The target is a mitochondrial import inner membrane translocase subunit from Drosophilinae.

Target sequence: MAHTVDKGEIMDQVKQQIAVANAQELLTQMTTKCFKKCINKPGTSLDASEQKCVSLCMDRFMDSWNLISRTYGQRLQREQSKM

Starting minibinder sequence: SRRRRAERVVRAYAEGLGRRARRLARSGLPAEERALFLRIDGVAAAAYVRLAPQVSRRALALYLRILLAKVAPRVPDPELREELVEFVERLVSR

This is the structural model for those sequences.
């Protein structure tokens, strides 16, 4: 009950700015984290198990990307309707 | 050598930066979106340079192709998407 500020408005603005300004950070974290998690054998090729691990790991990050993109798309659509 | 390849990757990214910056300046996109799309090829280049000492070139190429398959559909600007695809394919084709 201590929060009187419109959380929806603040969250929308923060998410939109994060979606636009920090998607590079999400991609960087996805790239480095999924490599570290899934690839344990230095200097070897990626076998099928490692490829599956990488693909699933990246899917988890892309779920975050989809949420960010959905928020951005809604804002863009509203701005276009004013034109 | 690995060092020479990394230098070529950085140079290729730098050479494309001006062209991309000019295109984004004409786009009307907000500054935050321009900054994101200006740097997106840089993520692939940084991954190449950071990871190349740790895996074979074939493994890195496959990793970057998986990355491209996940990221490219999320890039909303078709010209930037095409540039990203072309840049990653240049990284892995050699």
């Amino acid at each position: 009950m201590a929060h009187t500020v419109d959380k929806g408005e603040i969250m929308d603005q923060v998410k939109q700015q994060i979606a636009v300004a920090n998607a590079q950070e999400l991609l960087t974290q996805m790239t480095t984290k999924c490599f570290k998690k899934c690839i344990n054998k230095p200097g070897t090729s990626l076998d099928a198990s490692e490829q599956k691990c990488v693909s699933l790991c990246m899917d988890r990050f892309m779920d975050s990307w989809n949420l960010i993109s959905r928020t951005y798309g809604q804002r863009l659509q509203r701005e276009q309707s004013k034109m | 050598s690995r060092r020479r390849r990394a230098e070529r990757v950085v140079r290729a990214y730098a050479e494309g930066l001006g062209r991309r910056a000019r295109r984004l300046a004409r786009s009307g996109l907000p500054a935050e979106e321009r900054a994101l799309f200006l740097r997106i090829d840089g993520v692939a280049a940084a991954a190449y340079v950071r990871l190349a000492p740790q895996v074979s070139r074939r493994a890195l190429a496959l990793y970057l192709r998986i990355l491209l398959a996940k990221v490219a559909p999320r890039v909303p600007d078709p010209e930037l998407r095409e540039e990203l695809v072309e840049f990653v394919e240049r990284l892995v084709s050699r």

Every structure and binding outcome here is a computed prediction, untested by experiment.

The first round made the mutation Leu36Lys in the binder's second helix. The starting design had no reliable placement on the target, so Leu36 had no known partners. Predicted binding after Leu36Lys was weaker, and the start remained the incumbent, the design to beat. The variant could not be placed reliably either, leaving no contacts to explain the loss.

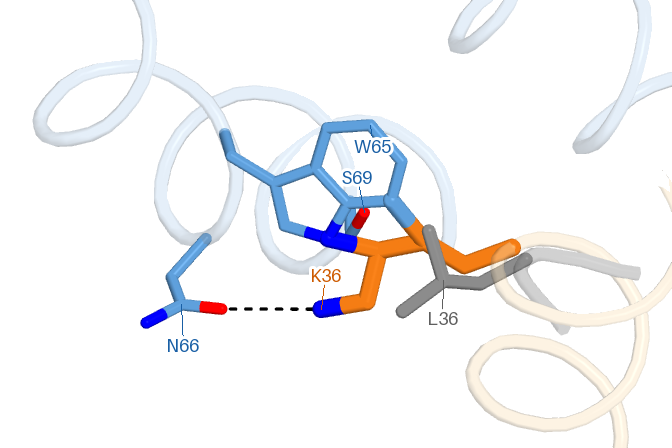
Leu36Lys near target Trp65, Asn66 and Ser69, with the old binder overlaid on the new pose; close-ups show old side chains gray, new ones orange and target residues blue. These views use one predicted model apiece and draw its polar contacts as dashes; some don't hold up in repeat predictions, and the text doesn't count them.

Round two tried the opposite charge at the same leucine, Leu36Glu. One would expect this variant to bind more weakly than the incumbent, and it was dropped. Again no dependable pose emerged. Since both charges fared worse, the position may prefer a hydrophobic side chain.

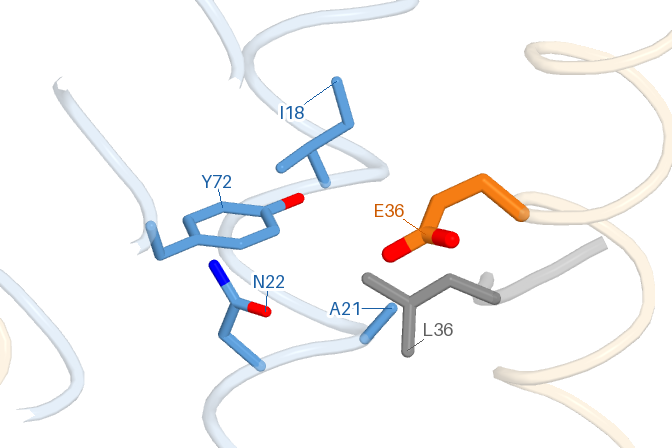
Leu36Glu near target Ile18, Ala21, Asn22 and Tyr72, with the old binder overlaid on the new pose.

Round three moved to the binder's third helix with Leu62Glu, replacing another leucine whose partners were unknown. Modelled binding was far better than the incumbent's, and the mutation was carried forward. The binder now took up a well-defined pose, with Glu62 resting against Ser45 and Leu46 in a target loop and hydrogen bonding to the Leu46 backbone. A polar side chain probably suited this loop, whose exposed backbone offered hydrogen bonds that leucine's side chain could not make.

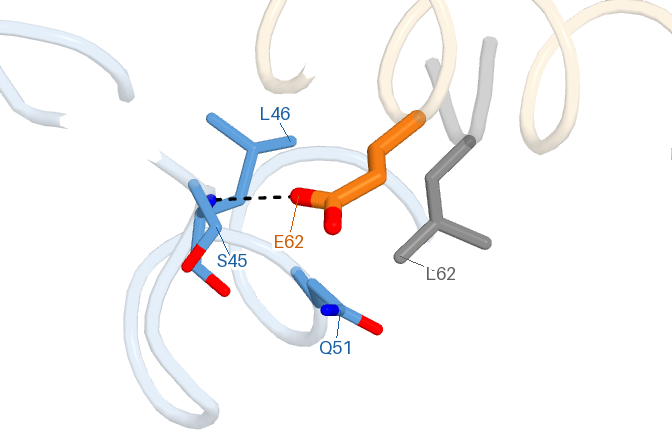
Leu62Glu with target Ser45, Leu46 and Gln51.

Round four tested Lys70Ile in the same helix. Lys70 had lain against target Ser55, Met58 and Met62, forming a hydrogen bond with Ser55 and a salt bridge with Asp59. The computed result was a large loss relative to the incumbent, so lysine stayed. The variant had no trustworthy pose. Lysine can lay its hydrocarbon stem along methionines while its charged tip reaches polar partners, and the shorter, branched isoleucine presumably could not do both jobs.

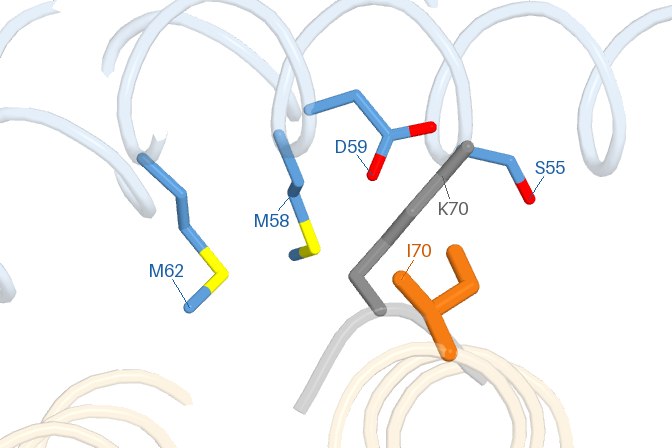
Lys70Ile with target Ser55, Met58, Asp59 and Met62.

Round five combined Ala35Glu, Val55Leu, Arg74Lys and Pro76Arg. Ala35, in the second helix, had touched target Val20, and the loop residue Val55 had touched Phe35. Arg74, in the third helix, had met Met62 and hydrogen bonded to Asn66, while Pro76, in the following loop, had no lasting partner. Predicted affinity moved upward, and all four mutations entered the incumbent.

Glu35 stayed against Val20, Leu55 reached Pro42 as well as Phe35, Lys74 added Trp65 to the arginine's partners, and Arg76 grazed Gln16. Elsewhere, binder Tyr63 traded target Thr31 for Leu46 in its packing and binder Val71 gained Leu27, while contacts with target Tyr72 and Gly43 disappeared. Fuller hydrophobic packing may have helped, but no single mutation could be credited.

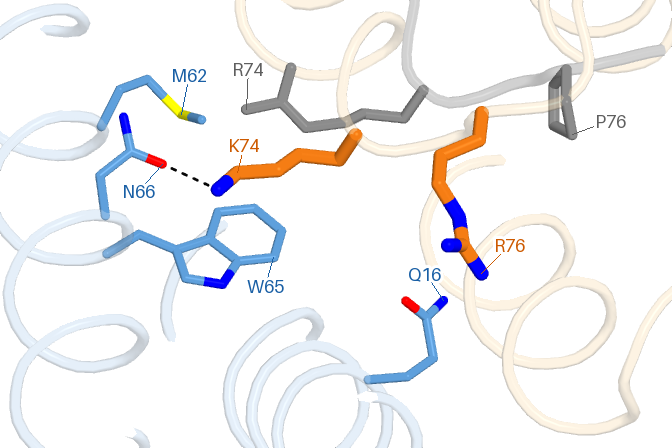
Arg74Lys and Pro76Arg with target Gln16, Met62, Trp65 and Asn66, with the old binder overlaid on the new pose.

Round six brought together Leu51Asp, Leu55Phe, Leu67Tyr and Val71Tyr. Leu51, in the second helix, had shared target Phe35 with Leu55, which also touched Pro42. In the third helix, Leu67 had met Met58, and Val71 had met Leu27 and Met62. Predicted binding was much weaker, and the set was discarded. No reliable pose remained. A charge beside Phe35 could have been costly, or the new rings could have crowded the interface, but these possibilities could not be separated.

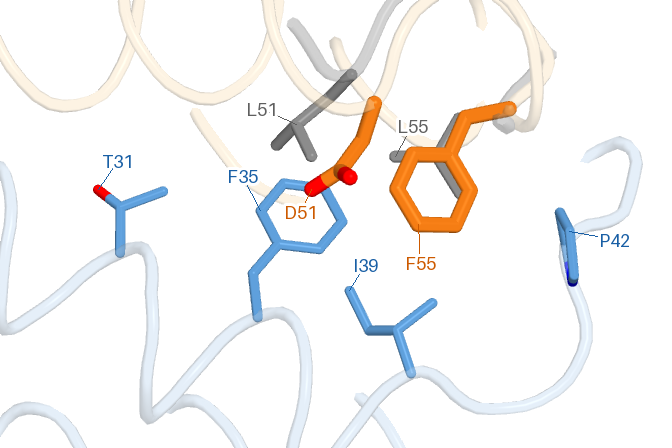
Leu55Phe and Leu51Asp with target Thr31, Phe35, Ile39 and Pro42.

Round seven made Tyr63Phe, Ile66Ser, Lys70Ala and Arg76Pro. Tyr63 had nestled among target Phe35, Ile39, Leu46, Val54 and Met58, hydrogen bonding to the backbone of Thr31 and Phe35. Ile66 had covered Gln51, Val54 and Ser55, Lys70 had held its salt bridge to Asp59, and Arg76 had only brushed Gln16. One would expect this variant to bind far more weakly than the incumbent, which was retained. The model no longer settled on a pose. Shortening Ile66 and Lys70 plausibly removed important packing and charge pairing, the latter echoing round four, though neither mutation was isolated.

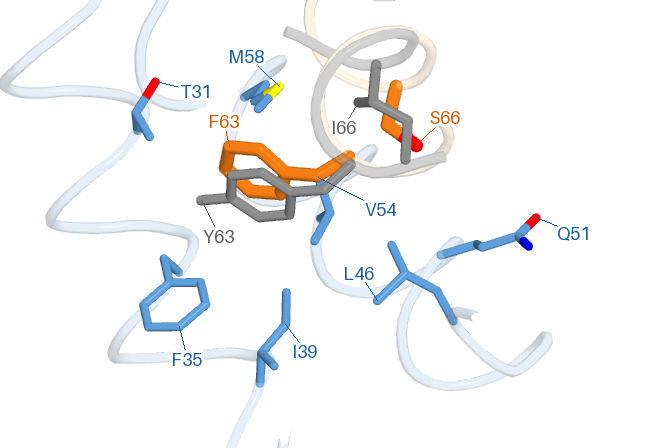
Tyr63Phe and Ile66Ser with target Thr31, Phe35, Ile39, Leu46, Gln51, Val54 and Met58.

Round eight tried Glu32Gln in the second helix, where the glutamate had leaned on target Gln16 and Gln17. Modelled binding was on par with the incumbent's, and Glu32 stayed. Gln32 touched only Gln16, and binder Ile40 lost target Leu27. With neutral glutamines as its neighbors, the negative charge apparently contributed little.

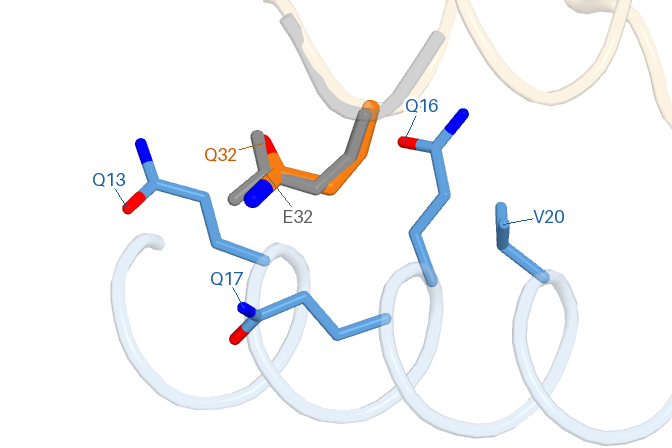
Glu32Gln with target Gln13, Gln16, Gln17 and Val20.

Round nine tested Glu62Thr, replacing the residue that touched target Ser45 and Leu46 and bonded to the Leu46 backbone. The computed result was parity with the incumbent, so glutamate was kept. Thr62 sat against Leu46 and Gln51 without that hydrogen bond. This refined the lesson of round three: neither the charge nor the bond seemed essential, and the earlier gain may have come from exchanging leucine for something polar.

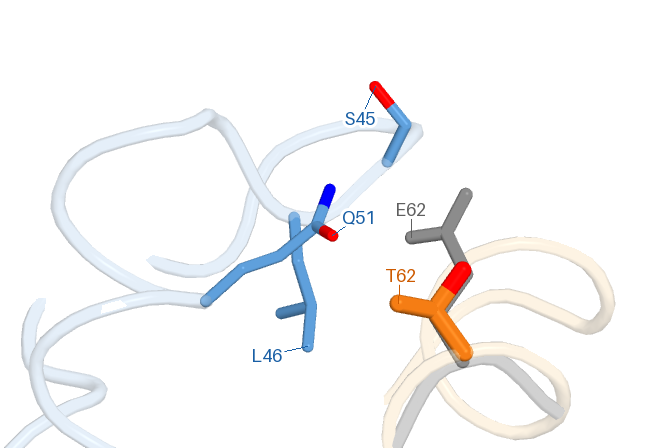
Glu62Thr with target Ser45, Leu46 and Gln51.

Round ten made Leu67Phe, at a third-helix position that had touched only target Met58. Predicted affinity rose, and this variant became the incumbent. Phe67 kept Met58 and extended to Leu27, Met30 and Thr31, while binder Tyr63 regained its packing against Thr31. The larger ring probably filled a hydrophobic patch that leucine had only partly covered. That seemed to outweigh the contacts that binder Arg39, Ile40 and Arg50 lost with target Gln24, Leu27 and Thr32, respectively. A ring was evidently acceptable here, although the tyrosine of round six was never tested alone.

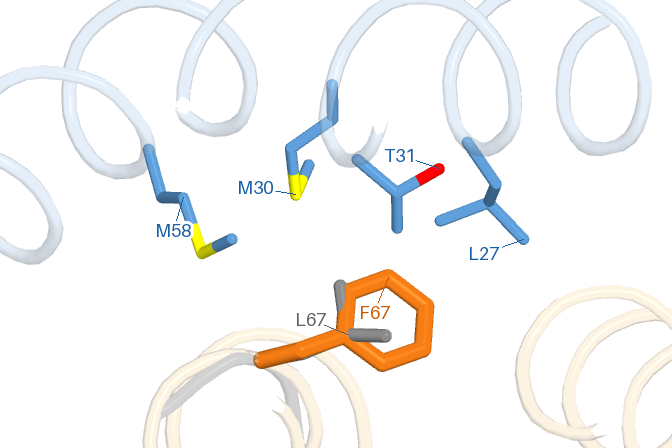
Leu67Phe with target Leu27, Met30, Thr31 and Met58.

Round eleven tried Tyr63Phe by itself, removing the hydroxyl from the ring that lay in the target's hydrophobic pocket and bonded to the backbone of Thr31 and Phe35. Predicted binding was about the same, and tyrosine stayed. Phe63 gave up the hydrogen bonding and Leu46 but still met Thr31, Phe35, Ile39, Val54 and Met58, while binder Leu36 lost target Val20. The ring therefore seemed to matter more than its hydroxyl, suggesting that the loss in round seven came mainly from the other mutations.

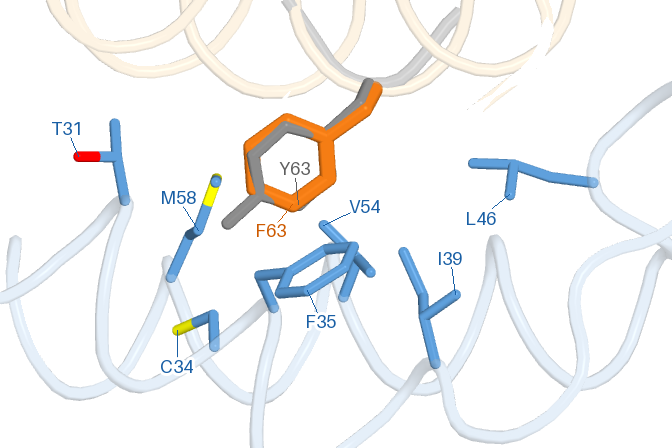
Tyr63Phe with target Thr31, Cys34, Phe35, Ile39, Leu46, Val54 and Met58.

Round twelve tested Glu83Asp in the fourth helix, where the glutamate had no persistent target contact. One would expect the variant to bind about as tightly as the incumbent, and it was not adopted. Asp83 also stayed clear of the target, with only small contact shifts elsewhere. Shortening an acidic side chain away from the interface probably changed little that the target could sense.

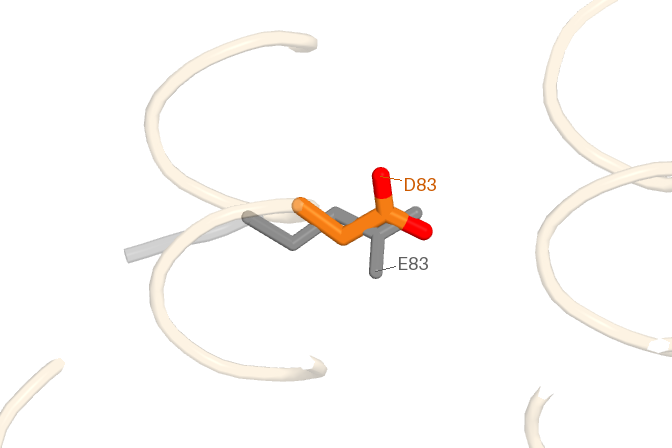
Glu83Asp, with the old binder overlaid on the new pose and no target residue near enough to draw.

Round thirteen made Ala45Gly at a second-helix position that likewise lacked a steady partner. Modelled binding matched the incumbent's, and alanine was retained. Gly45 formed no lasting contact either. Glycine tends to destabilize helices, but any such cost did not show in this prediction.

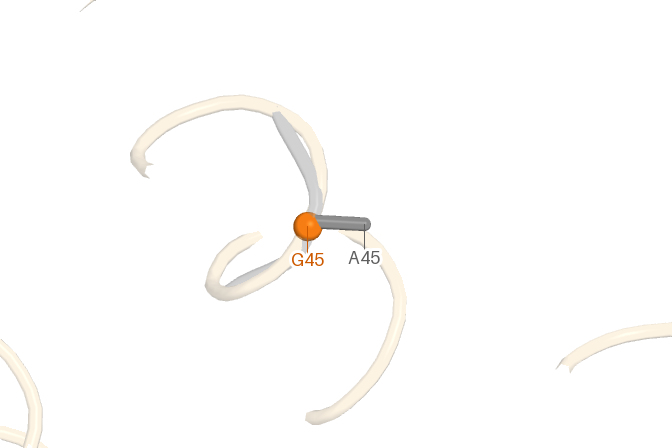
Ala45Gly, with no target residue near enough to draw.

Round fourteen tried Glu32Ala. In the current incumbent, Glu32 touched target Gln17 and hydrogen bonded to it. The computed result was roughly a tie, so Glu32 remained. Ala32 met Gln16 instead, and binder Arg39 recovered a hydrogen bond to target Gln24. With glutamine and alanine both tolerated, position 32 appeared to be peripheral, perhaps because water competes well for exposed hydrogen bonds.

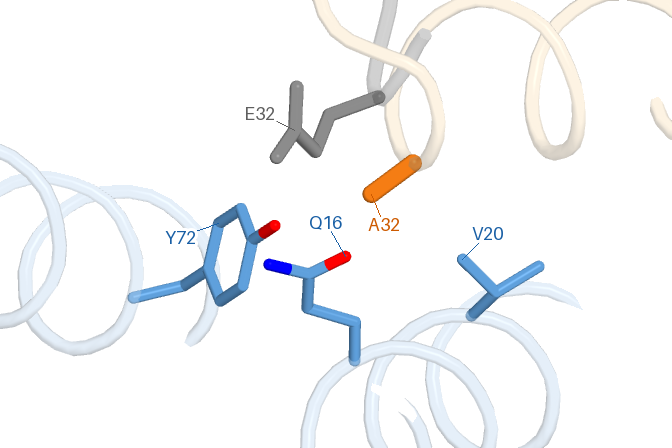
Glu32Ala with target Gln16, Val20 and Tyr72, with the old binder overlaid on the new pose.

Round fifteen tested Lys74Leu. The lysine had lain along target Met62 and Trp65 and hydrogen bonded to Asn66. Predicted affinity barely moved, and lysine was kept. Leu74 preserved the packing but lost the bond. Binder Ile40 regained target Leu27, while binder Glu32 and Leu36 lost packing against Gln17 and Val20. Unlike Lys70, this lysine seemed to serve mainly through its hydrocarbon stem, which leucine could mimic.

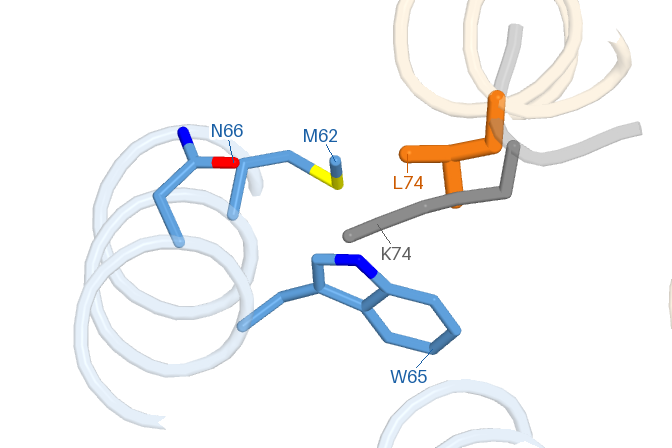
Lys74Leu with target Met62, Trp65 and Asn66.

Round sixteen made Arg50Gln in the second helix, where the arginine had only skimmed target Thr31 and Thr32. Predicted binding was essentially unchanged, and the incumbent stood. Gln50 just brushed Thr32. So light a contact probably left little to gain or lose.

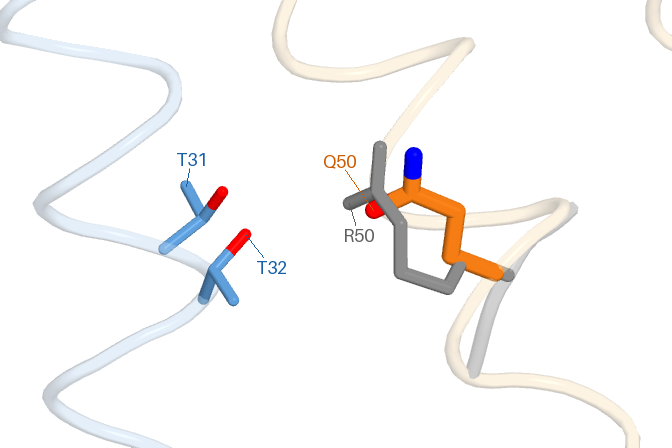
Arg50Gln with target Thr31 and Thr32.

The best design overall came from round ten and carried Ala35Glu, Val55Leu, Leu62Glu, Leu67Phe, Arg74Lys and Pro76Arg. It had a well-defined modelled interface and was predicted to bind far better than the start.

Final minibinder sequence: SRRRRAERVVRAYAEGLGRRARRLARSGLPAEERELFLRIDGVAAAAYVRLAPQLSRRALAEYLRIFLAKVAPKVRDPELREELVEFVERLVSR

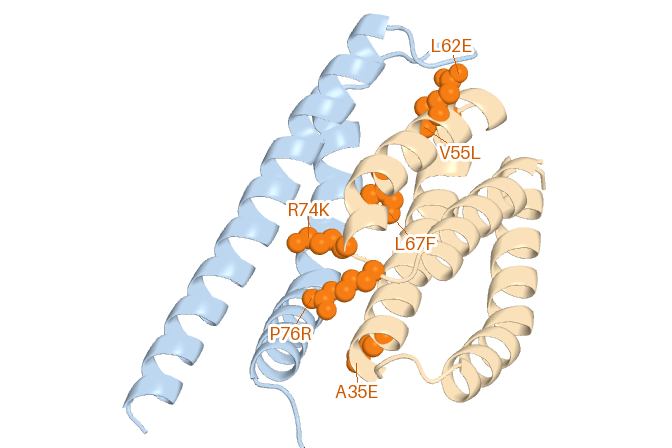
The whole final complex, with the target pale blue, the binder pale orange and side chains that differ from the start as orange spheres.

For this target, the predictions favored a hydrophobic center supplied largely by the binder's third helix. Tyrosine or phenylalanine at binder position 63 suited the pocket around target Phe35, Ile39, Val54 and Met58, and phenylalanine at 67 outdid leucine against Leu27, Met30, Thr31 and Met58. Lysine at 70 paired with target Asp59 while lying along the methionines. Beside the target's Ser45 and Leu46 loop, position 62 did well with polar glutamate or threonine. Position 74 accepted lysine or leucine against target Met62 and Trp65. Binder Leu51, Leu55, Ile66 and Val71 completed the hydrophobic surface, though they were only changed in groups.

The predictions argued against isoleucine at 70, leucine at 62 and, less firmly because those poses were uncertain, a charge at 36, where the final design's leucine met target Val20 and Trp65. They also disfavored shrinking positions 66 and 70 together, or combining a charge at 51 with several new rings in the interface. The mutations tried at binder positions 32, 45, 50 and 83 made little predicted difference.